A tyrosine stands on a helix of the bacterial addiction module toxin RelE, with a glycine beside it and an aspartate and a histidine about a turn away on either side. This helix and its surroundings form the site considered here for a nanobody (VHH) binder. All structures and effects on binding are a prediction model's estimates, presumably reasonable but never measured.

The target sequence is: MKELIWLGSSLDDLKLFPSEVIDEMGYALHCAQMGETHSSAKIFKGHGSGVYEIVSNFNTDTYRAVYVVNLDDCLYVLHAFQKKSKSGIKTPQKDLNMISNRLKQLKLMLKGSRI

The starting nanobody is: EVQLVESGGGVVQPGGSLRLSCAASGFTISDADMYWYRQAAGIERELIAAIMSSGRIFYVDSVKGRFTISRDNSENTMYLQMNSLRAEDTGLYYCARKDPSYYGLFQREFFDSWGQGTLVTVSS

Predicted starting complex, target first:
């Protein structure tokens, strides 16, 4: 079973979600630790292989958690956030930037520790 | 004081059934996220099933359709009905409670209470 690592404030951010959302995301992350992909998770495009997002809808809002696998023996939660229904279907740019920055820093740290 | 006591383990033939109980004291079981774990010799504890305070139930794929988690709030007890038992179901079965600060999260470091376990042996 892969170790789960919470990057930055991702755990604290996820804990603010409604309990129904936390339940679904928690189980989906457990499935990912076992090497499986839960039905609420899908590939997160544009960030290379192994990046997935969990999507949970509750009370007209969408909650997302983005994680990466297959970098090493760990699963990393990059970011958790809420997308309000009136902001459209696109991921807000601030959340895209957070995901990209955390993934870039993670890859640099892992490459450095191998050297 | 929180306590969890498992019972109902035993020796059973393949294809047989057992019902495990987890008697809880020191808290109201329906207010907690509750879990069944299994540990076979030489292997880490593995999640089997969960019943959340919300009432939502989760099963791992290897037990879906064979095992049923439930609770009886009047007896403050969680159950695991195990049907169609297989040799690979052999192990020590634990019930566990999630730290209230981490409800919904499944990582083992967030559990605040574990039972002592009840042994299930499936042998032909």
């Amino acid at each position: 079973m892969k170790e789960l690592i919470w990057l930055g404030s991702s755990l604290d951010d996820l804990k603010l979600f409604p309990s129904e959302v936390i339940d679904e995301m928690g189980y989906a992350l457990h499935c990912a630790q076992m090497g499986e992909t839960h039905s609420s998770a899908k590939i997160f495009k544009g960030h290379g292989s192994g990046v997935y997002e969990i999507v949970s809808n509750f009370n007209t809002d969408t909650y997302r958690a983005v994680y990466v696998v297959n970098l090493d023996d760990c699963l990393y939660v990059l970011h958790a956030f809420q997308k309000k229904s009136k902001s459209g279907i696109k991921t807000p740019q601030k959340d895209l930037n957070m995901i990209s920055n955390r993934l870039k820093q993670l890859k640099l740290m892992l490459k450095g520790s191998r050297i | 004081e929180v306590q969890l006591v498992e019972s109902g383990g035993g020796v059973v033939q393949p294809g047989g059934s057992l019902r495990l109980s987890c008697a809880a004291s020191g808290f109201t079981i329906s207010d907690a996220d509750m879990y069944w774990y299994r540990q076979a010799a030489g292997i880490e504890r593995e999640l089997i099933a969960a019943i959340m305070s919300s009432g939502r139930i989760f099963y791992v794929d290897s037990v879906k359709g064979r095992f049923t988690i439930s609770r009886d709030n009047s007896e403050n007890t969680m159950y695991l009905q195990m049907n169609s038992l297989r040799a690979e179901d052999t192990g020590l079965y634990y019930c566990a409670r999630k730290d209230p600060s981490y409800y919904g999260l499944f990582q083992r470091e967030f559990f605040d209470s574990w039972g002592q376990g009840t042994l299930v042996t499936v042998s032909s």

Residues are numbered sequentially along each chain, not by an antibody scheme. Each variant is made from, and compared with, the working design, the best so far.

M52H replaces a flexible methionine in the binder's CDR2 with a polar ring. The starting design has no reliable placement on RelE, so none of its residues has known partners. Computed binding goes down, and the variant's placement is too uncertain to show why.

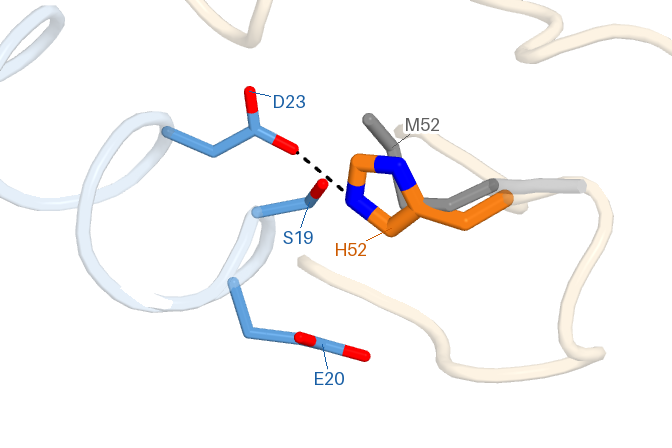
M52H near target S19, E20 and D23, with the old binder overlaid on the new pose, the old side chain gray, the new one orange and target residues blue. In every panel, a dashed line is a polar contact in that particular model; a bond that most other predictions lack is treated as absent in the text.

S101K+G104L adds a positive charge and a branched hydrophobic side chain to CDR3. The pair ranks worse. No dependable pose emerges, and neither change can be blamed individually.

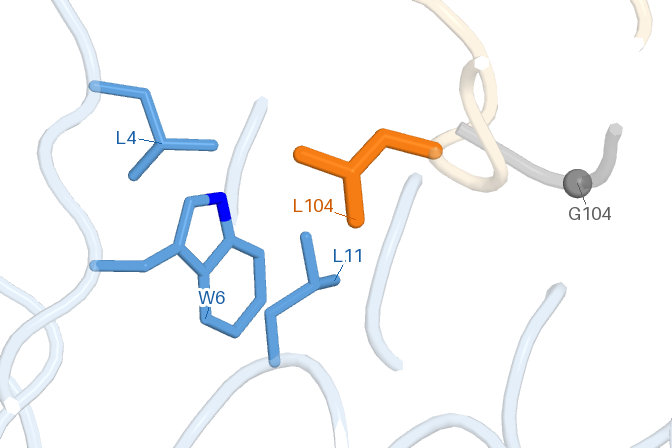
G104L near target L4, W6 and L11, with the old binder overlaid on the new pose.

G104M gives the same glycine a long, flexible side chain. The calculation disfavors it and leaves the complex unresolved. The position may need glycine's small size or backbone freedom.

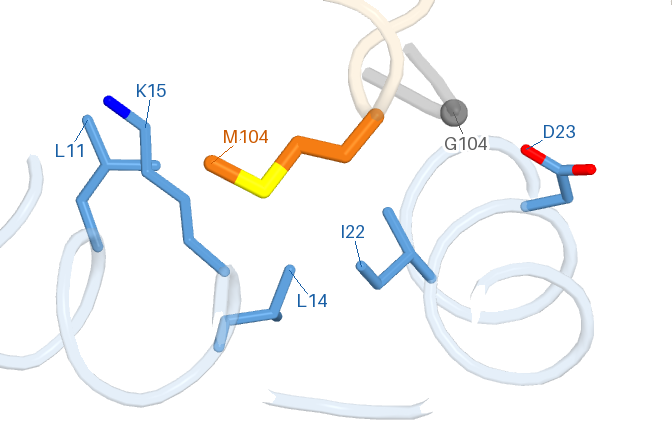
G104M with target L11, L14, K15, I22 and D23.

Further along CDR3, F106L exchanges an aromatic ring for a smaller aliphatic group. This is predicted to impair binding. Contacts remain unknown, but hydrophobicity alone seems insufficient here.

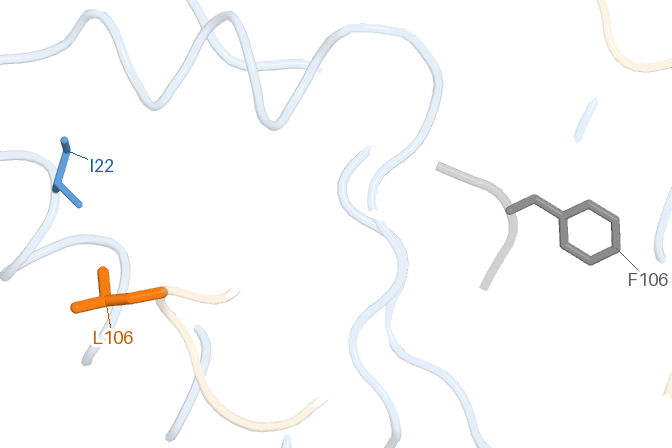
F106L beside target I22, with the old binder overlaid on the new pose.

F110L makes the same exchange at another CDR3 phenylalanine. It ranks worse, with no trustworthy interface to explain the loss.

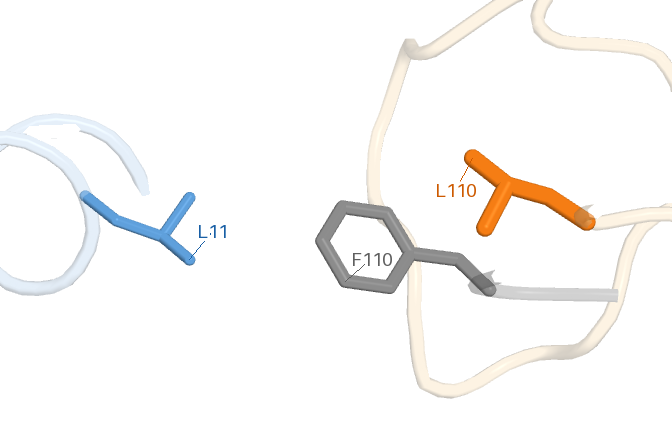
F110L beside target L11.

In CDR2, R56Y trades a positive charge for a neutral aromatic ring. The change is computed to be unfavorable, and the binder's position stays uncertain.

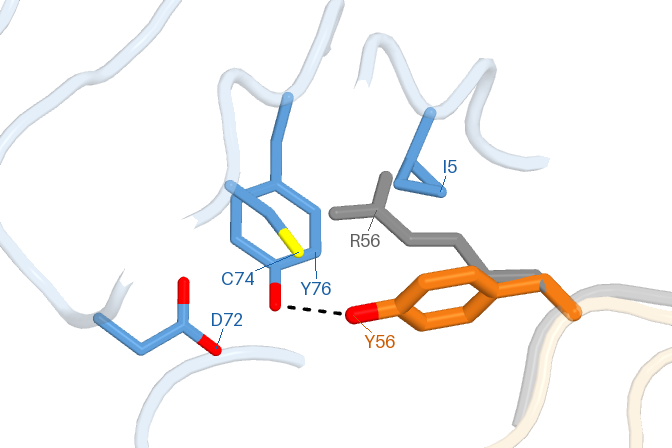
R56Y near target I5, D72, C74 and Y76, with the old binder overlaid on the new pose.

G104I+F106V puts β-branched residues at two CDR3 positions. Computed binding goes down, again without a settled pose. This agrees with the earlier single changes at both positions, although their shares here cannot be separated.

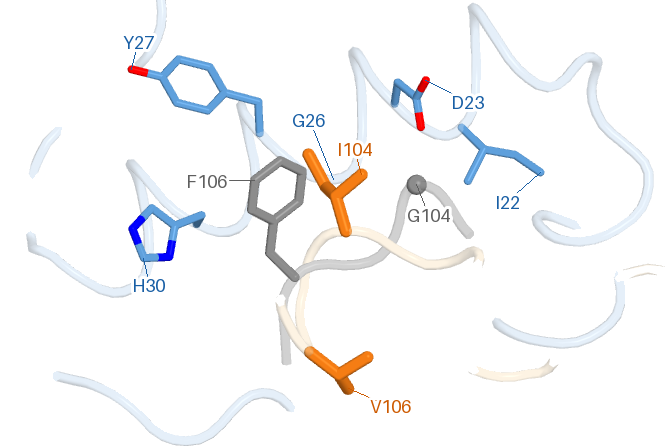
G104I+F106V with target I22, D23, G26, Y27 and H30.

S54G+Q107Y removes a small polar side chain from CDR2 and replaces a CDR3 amide with a ring. The calculation disfavors the combination and offers no firm geometry for interpreting it.

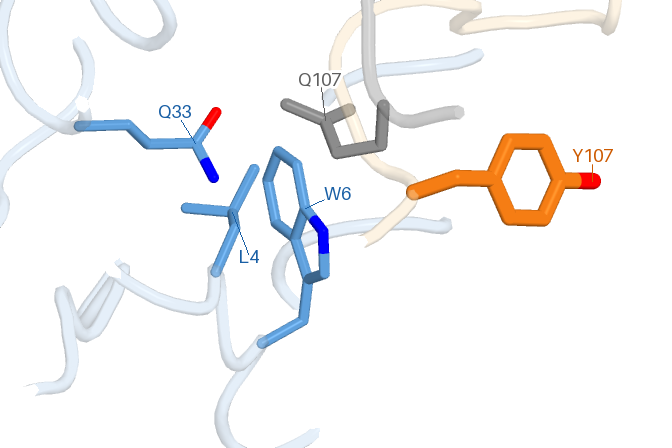
Q107Y with target L4, W6 and Q33.

F110R substitutes a long, charged side chain for the CDR3 ring. The variant ranks worse and cannot be placed reliably. Since leucine also loses here, the ring itself may matter.

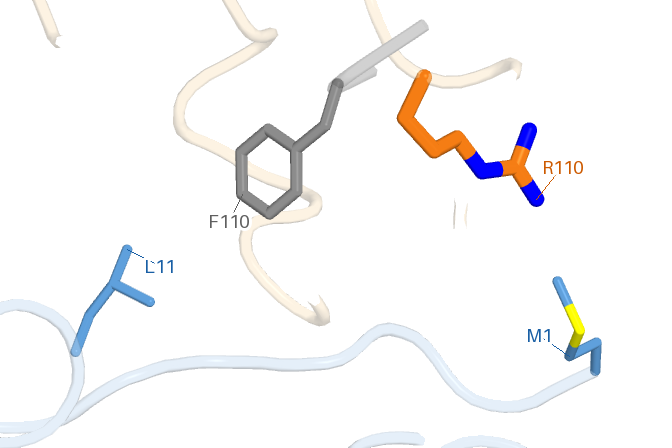
F110R with target M1 and L11.

S101E introduces a negative charge in CDR3, replacing a serine with no assignable partner. Computed binding goes up sharply, and this variant becomes the working design. The nanobody now adopts a well-defined pose in which its E101 forms a salt bridge with target K15. Glutamate has both the reach and the charge to meet that lysine, which plausibly anchors the loop. The earlier loss with lysine here fits this reading, though that variant also carried G104L.

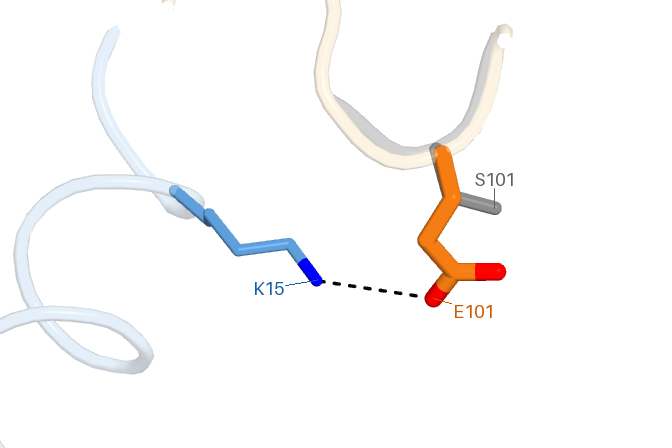
S101E beside target K15.

S54T adds a methyl group to a CDR2 serine that hydrogen-bonds to target D23. It ranks far better and is carried forward. T54 retains the bond and also rests against target S19 and E20, while binder R56 stops packing against target E24. The likely benefit is that threonine fills a little more space along the helix without giving up the hydroxyl.

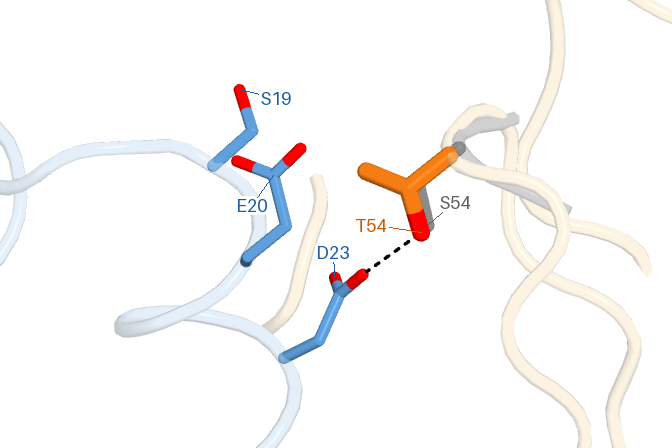
S54T with target S19, E20 and D23.

K98I+Y103L alters two CDR3 residues: K98 has no persistent target contact, and Y103 only grazes target I22. The pair is predicted to improve binding, and both changes join the working design. I98 likewise has no lasting partner on RelE, L103 still just brushes I22, and the salt bridge from binder R56 to target E24 disappears. These contacts do not explain the gain, which cannot be assigned to either change alone.

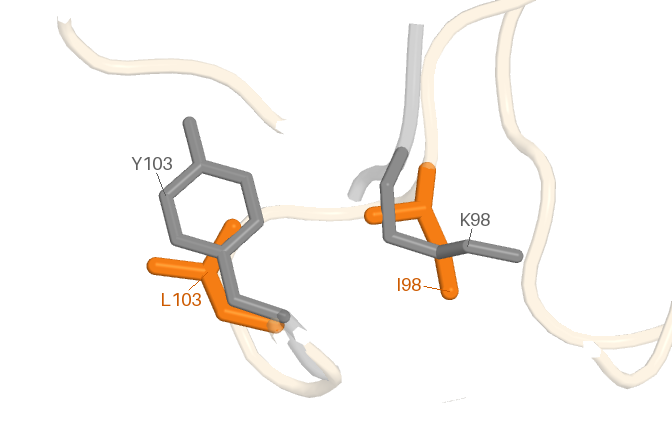
K98I+Y103L, with no target residue near enough to draw.

F58I+L103Y shrinks a CDR2 phenylalanine lying against target D23 and Y27, and restores tyrosine where L103 skims target I22. Computed binding goes down. I58 keeps the contact with Y27 but loses D23, and Y103 remains marginal. Hydrogen bonds from binder Y59, E101 and Q107 to target Y27, K15 and Q33, respectively, are lost. Q107 bonds instead to target W6 and the backbone of target L4, and binder R56 packs against target E24. Removing the ring may shift the interface, but the reversion at 103 could also contribute.

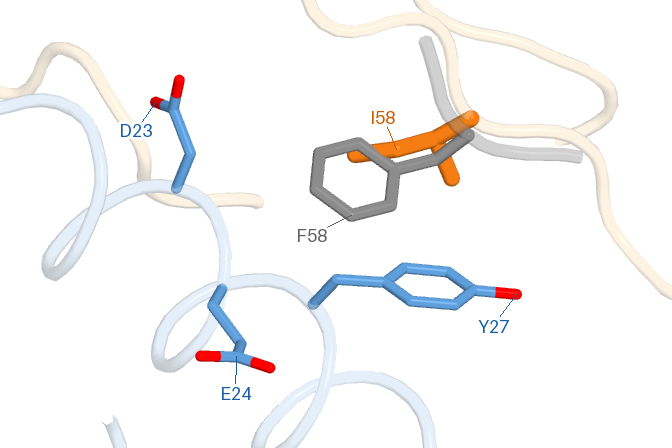
F58I with target D23, E24 and Y27.

R108E reverses the charge of a CDR3 residue that makes no sustained contact with RelE. Computed binding is essentially unchanged, so arginine stays. The glutamate finds no steady partner either, suggesting that added negative charge does little without a counterpart.

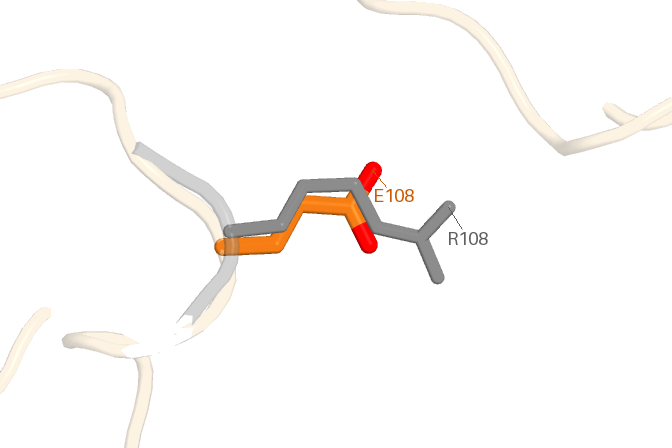
R108E, with no target residue near enough to draw.

G104F places a large ring where glycine lightly contacts target I22, D23, G26 and Y27. The calculation strongly disfavors it, and the well-defined pose is lost. The loop probably passes too close to the helix to admit a bulky side chain, consistent with the losses in variants carrying methionine, leucine or isoleucine here.

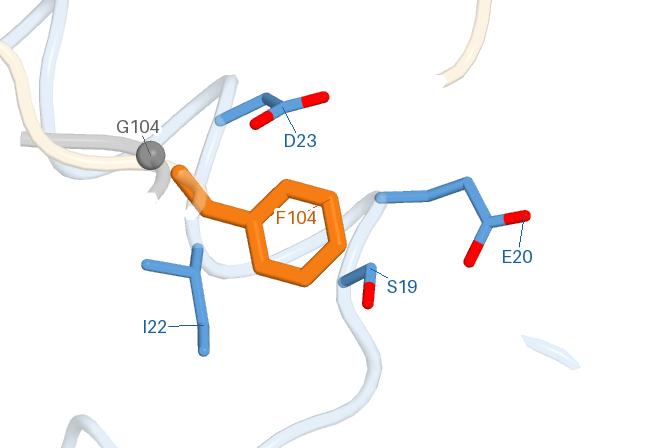
G104F near target S19, E20, I22 and D23, with the variant overlaid on the earlier design's pose.

Y59W enlarges a CDR2 residue that makes a backbone hydrogen bond to target Y27. The variant ranks about the same and is not adopted. W59 preserves the bond, as is reasonable for an interaction made through the main chain.

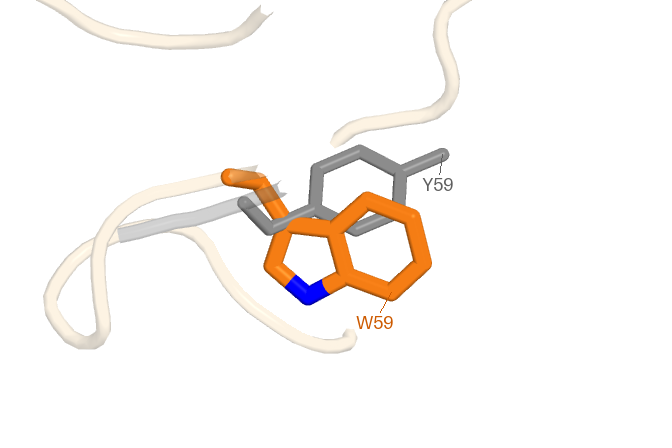
Y59W, with no target residue near enough to draw.

L103W puts a bulky indole in place of the leucine that just reaches target I22. It is computed to be unfavorable. W103 has the same glancing contact, and binder R56 regains its salt bridge with target E24, so the contacts give no clear reason. A large ring may suit the loop less well than leucine, which would also fit both paired variants involving tyrosine here.

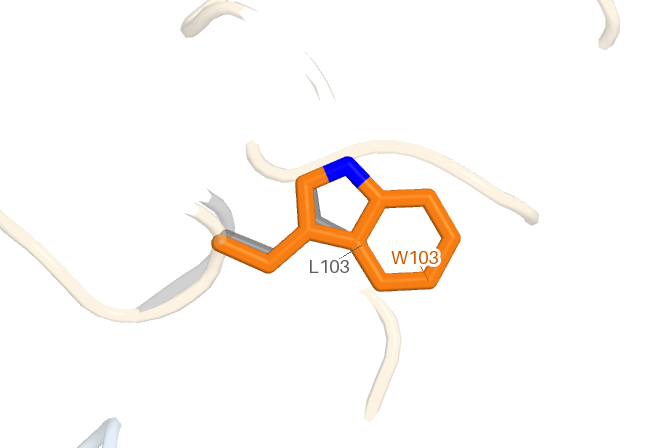
L103W, with no target residue near enough to draw.

F106Y adds a hydroxyl to the CDR3 ring that sits against target G26, Y27 and H30. This is predicted to impair binding. Y106 covers the same residues, and binder Y102 and F110 gain packing against target K15 and L11, respectively, but binder E101 loses its backbone hydrogen bond to K15. Accommodating the hydroxyl may displace the loop. Together with the loss for leucine, this suggests a surface closely matched to phenylalanine.

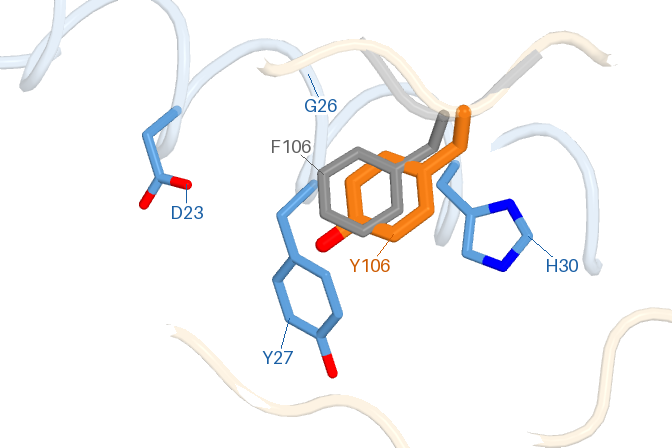
F106Y with target D23, G26, Y27 and H30.

The best design overall is S54T+K98I+S101E+Y103L, which ranks far better than the start and has a confidently predicted interface.

Its sequence is: EVQLVESGGGVVQPGGSLRLSCAASGFTISDADMYWYRQAAGIERELIAAIMSTGRIFYVDSVKGRFTISRDNSENTMYLQMNSLRAEDTGLYYCARIDPEYLGLFQREFFDSWGQGTLVTVSS

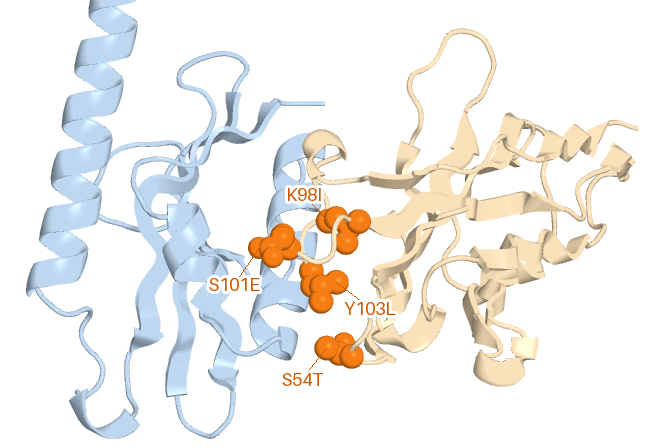
The whole final complex, with the target pale blue, the binder pale orange and side chains that differ from the start as orange spheres.

Against RelE, the predictions favor a binder that covers the helix around target Y27 with hydrophobic side chains and secures the edges with polar ones. The clearest preferences are glutamate at binder position 101, paired with target K15, and threonine at 54, which packs against target S19 and hydrogen-bonds to target D23. Binder F106 covers target G26, Y27 and H30, while binder F58, tested only in a pair, lies against target D23 and Y27. Position 59 supplies a backbone bond with either tyrosine or tryptophan. In the model, binder L47, M52 and L105 also pack against target H30, D23 and W6, respectively, and binder Q107 rests on target L4 while bonding to target Q33. Binder I98 and L103 are favored together despite little direct contact.

The calculations argue against adding bulk at binder G104, replacing F106 with a smaller or more polar residue, and placing tryptophan at 103. With less structural support, they also favor keeping M52, R56 and F110. Binder D33 and D61 remain near the like charges of target D23 and E36, respectively, and whether relieving these would improve predicted binding is untested.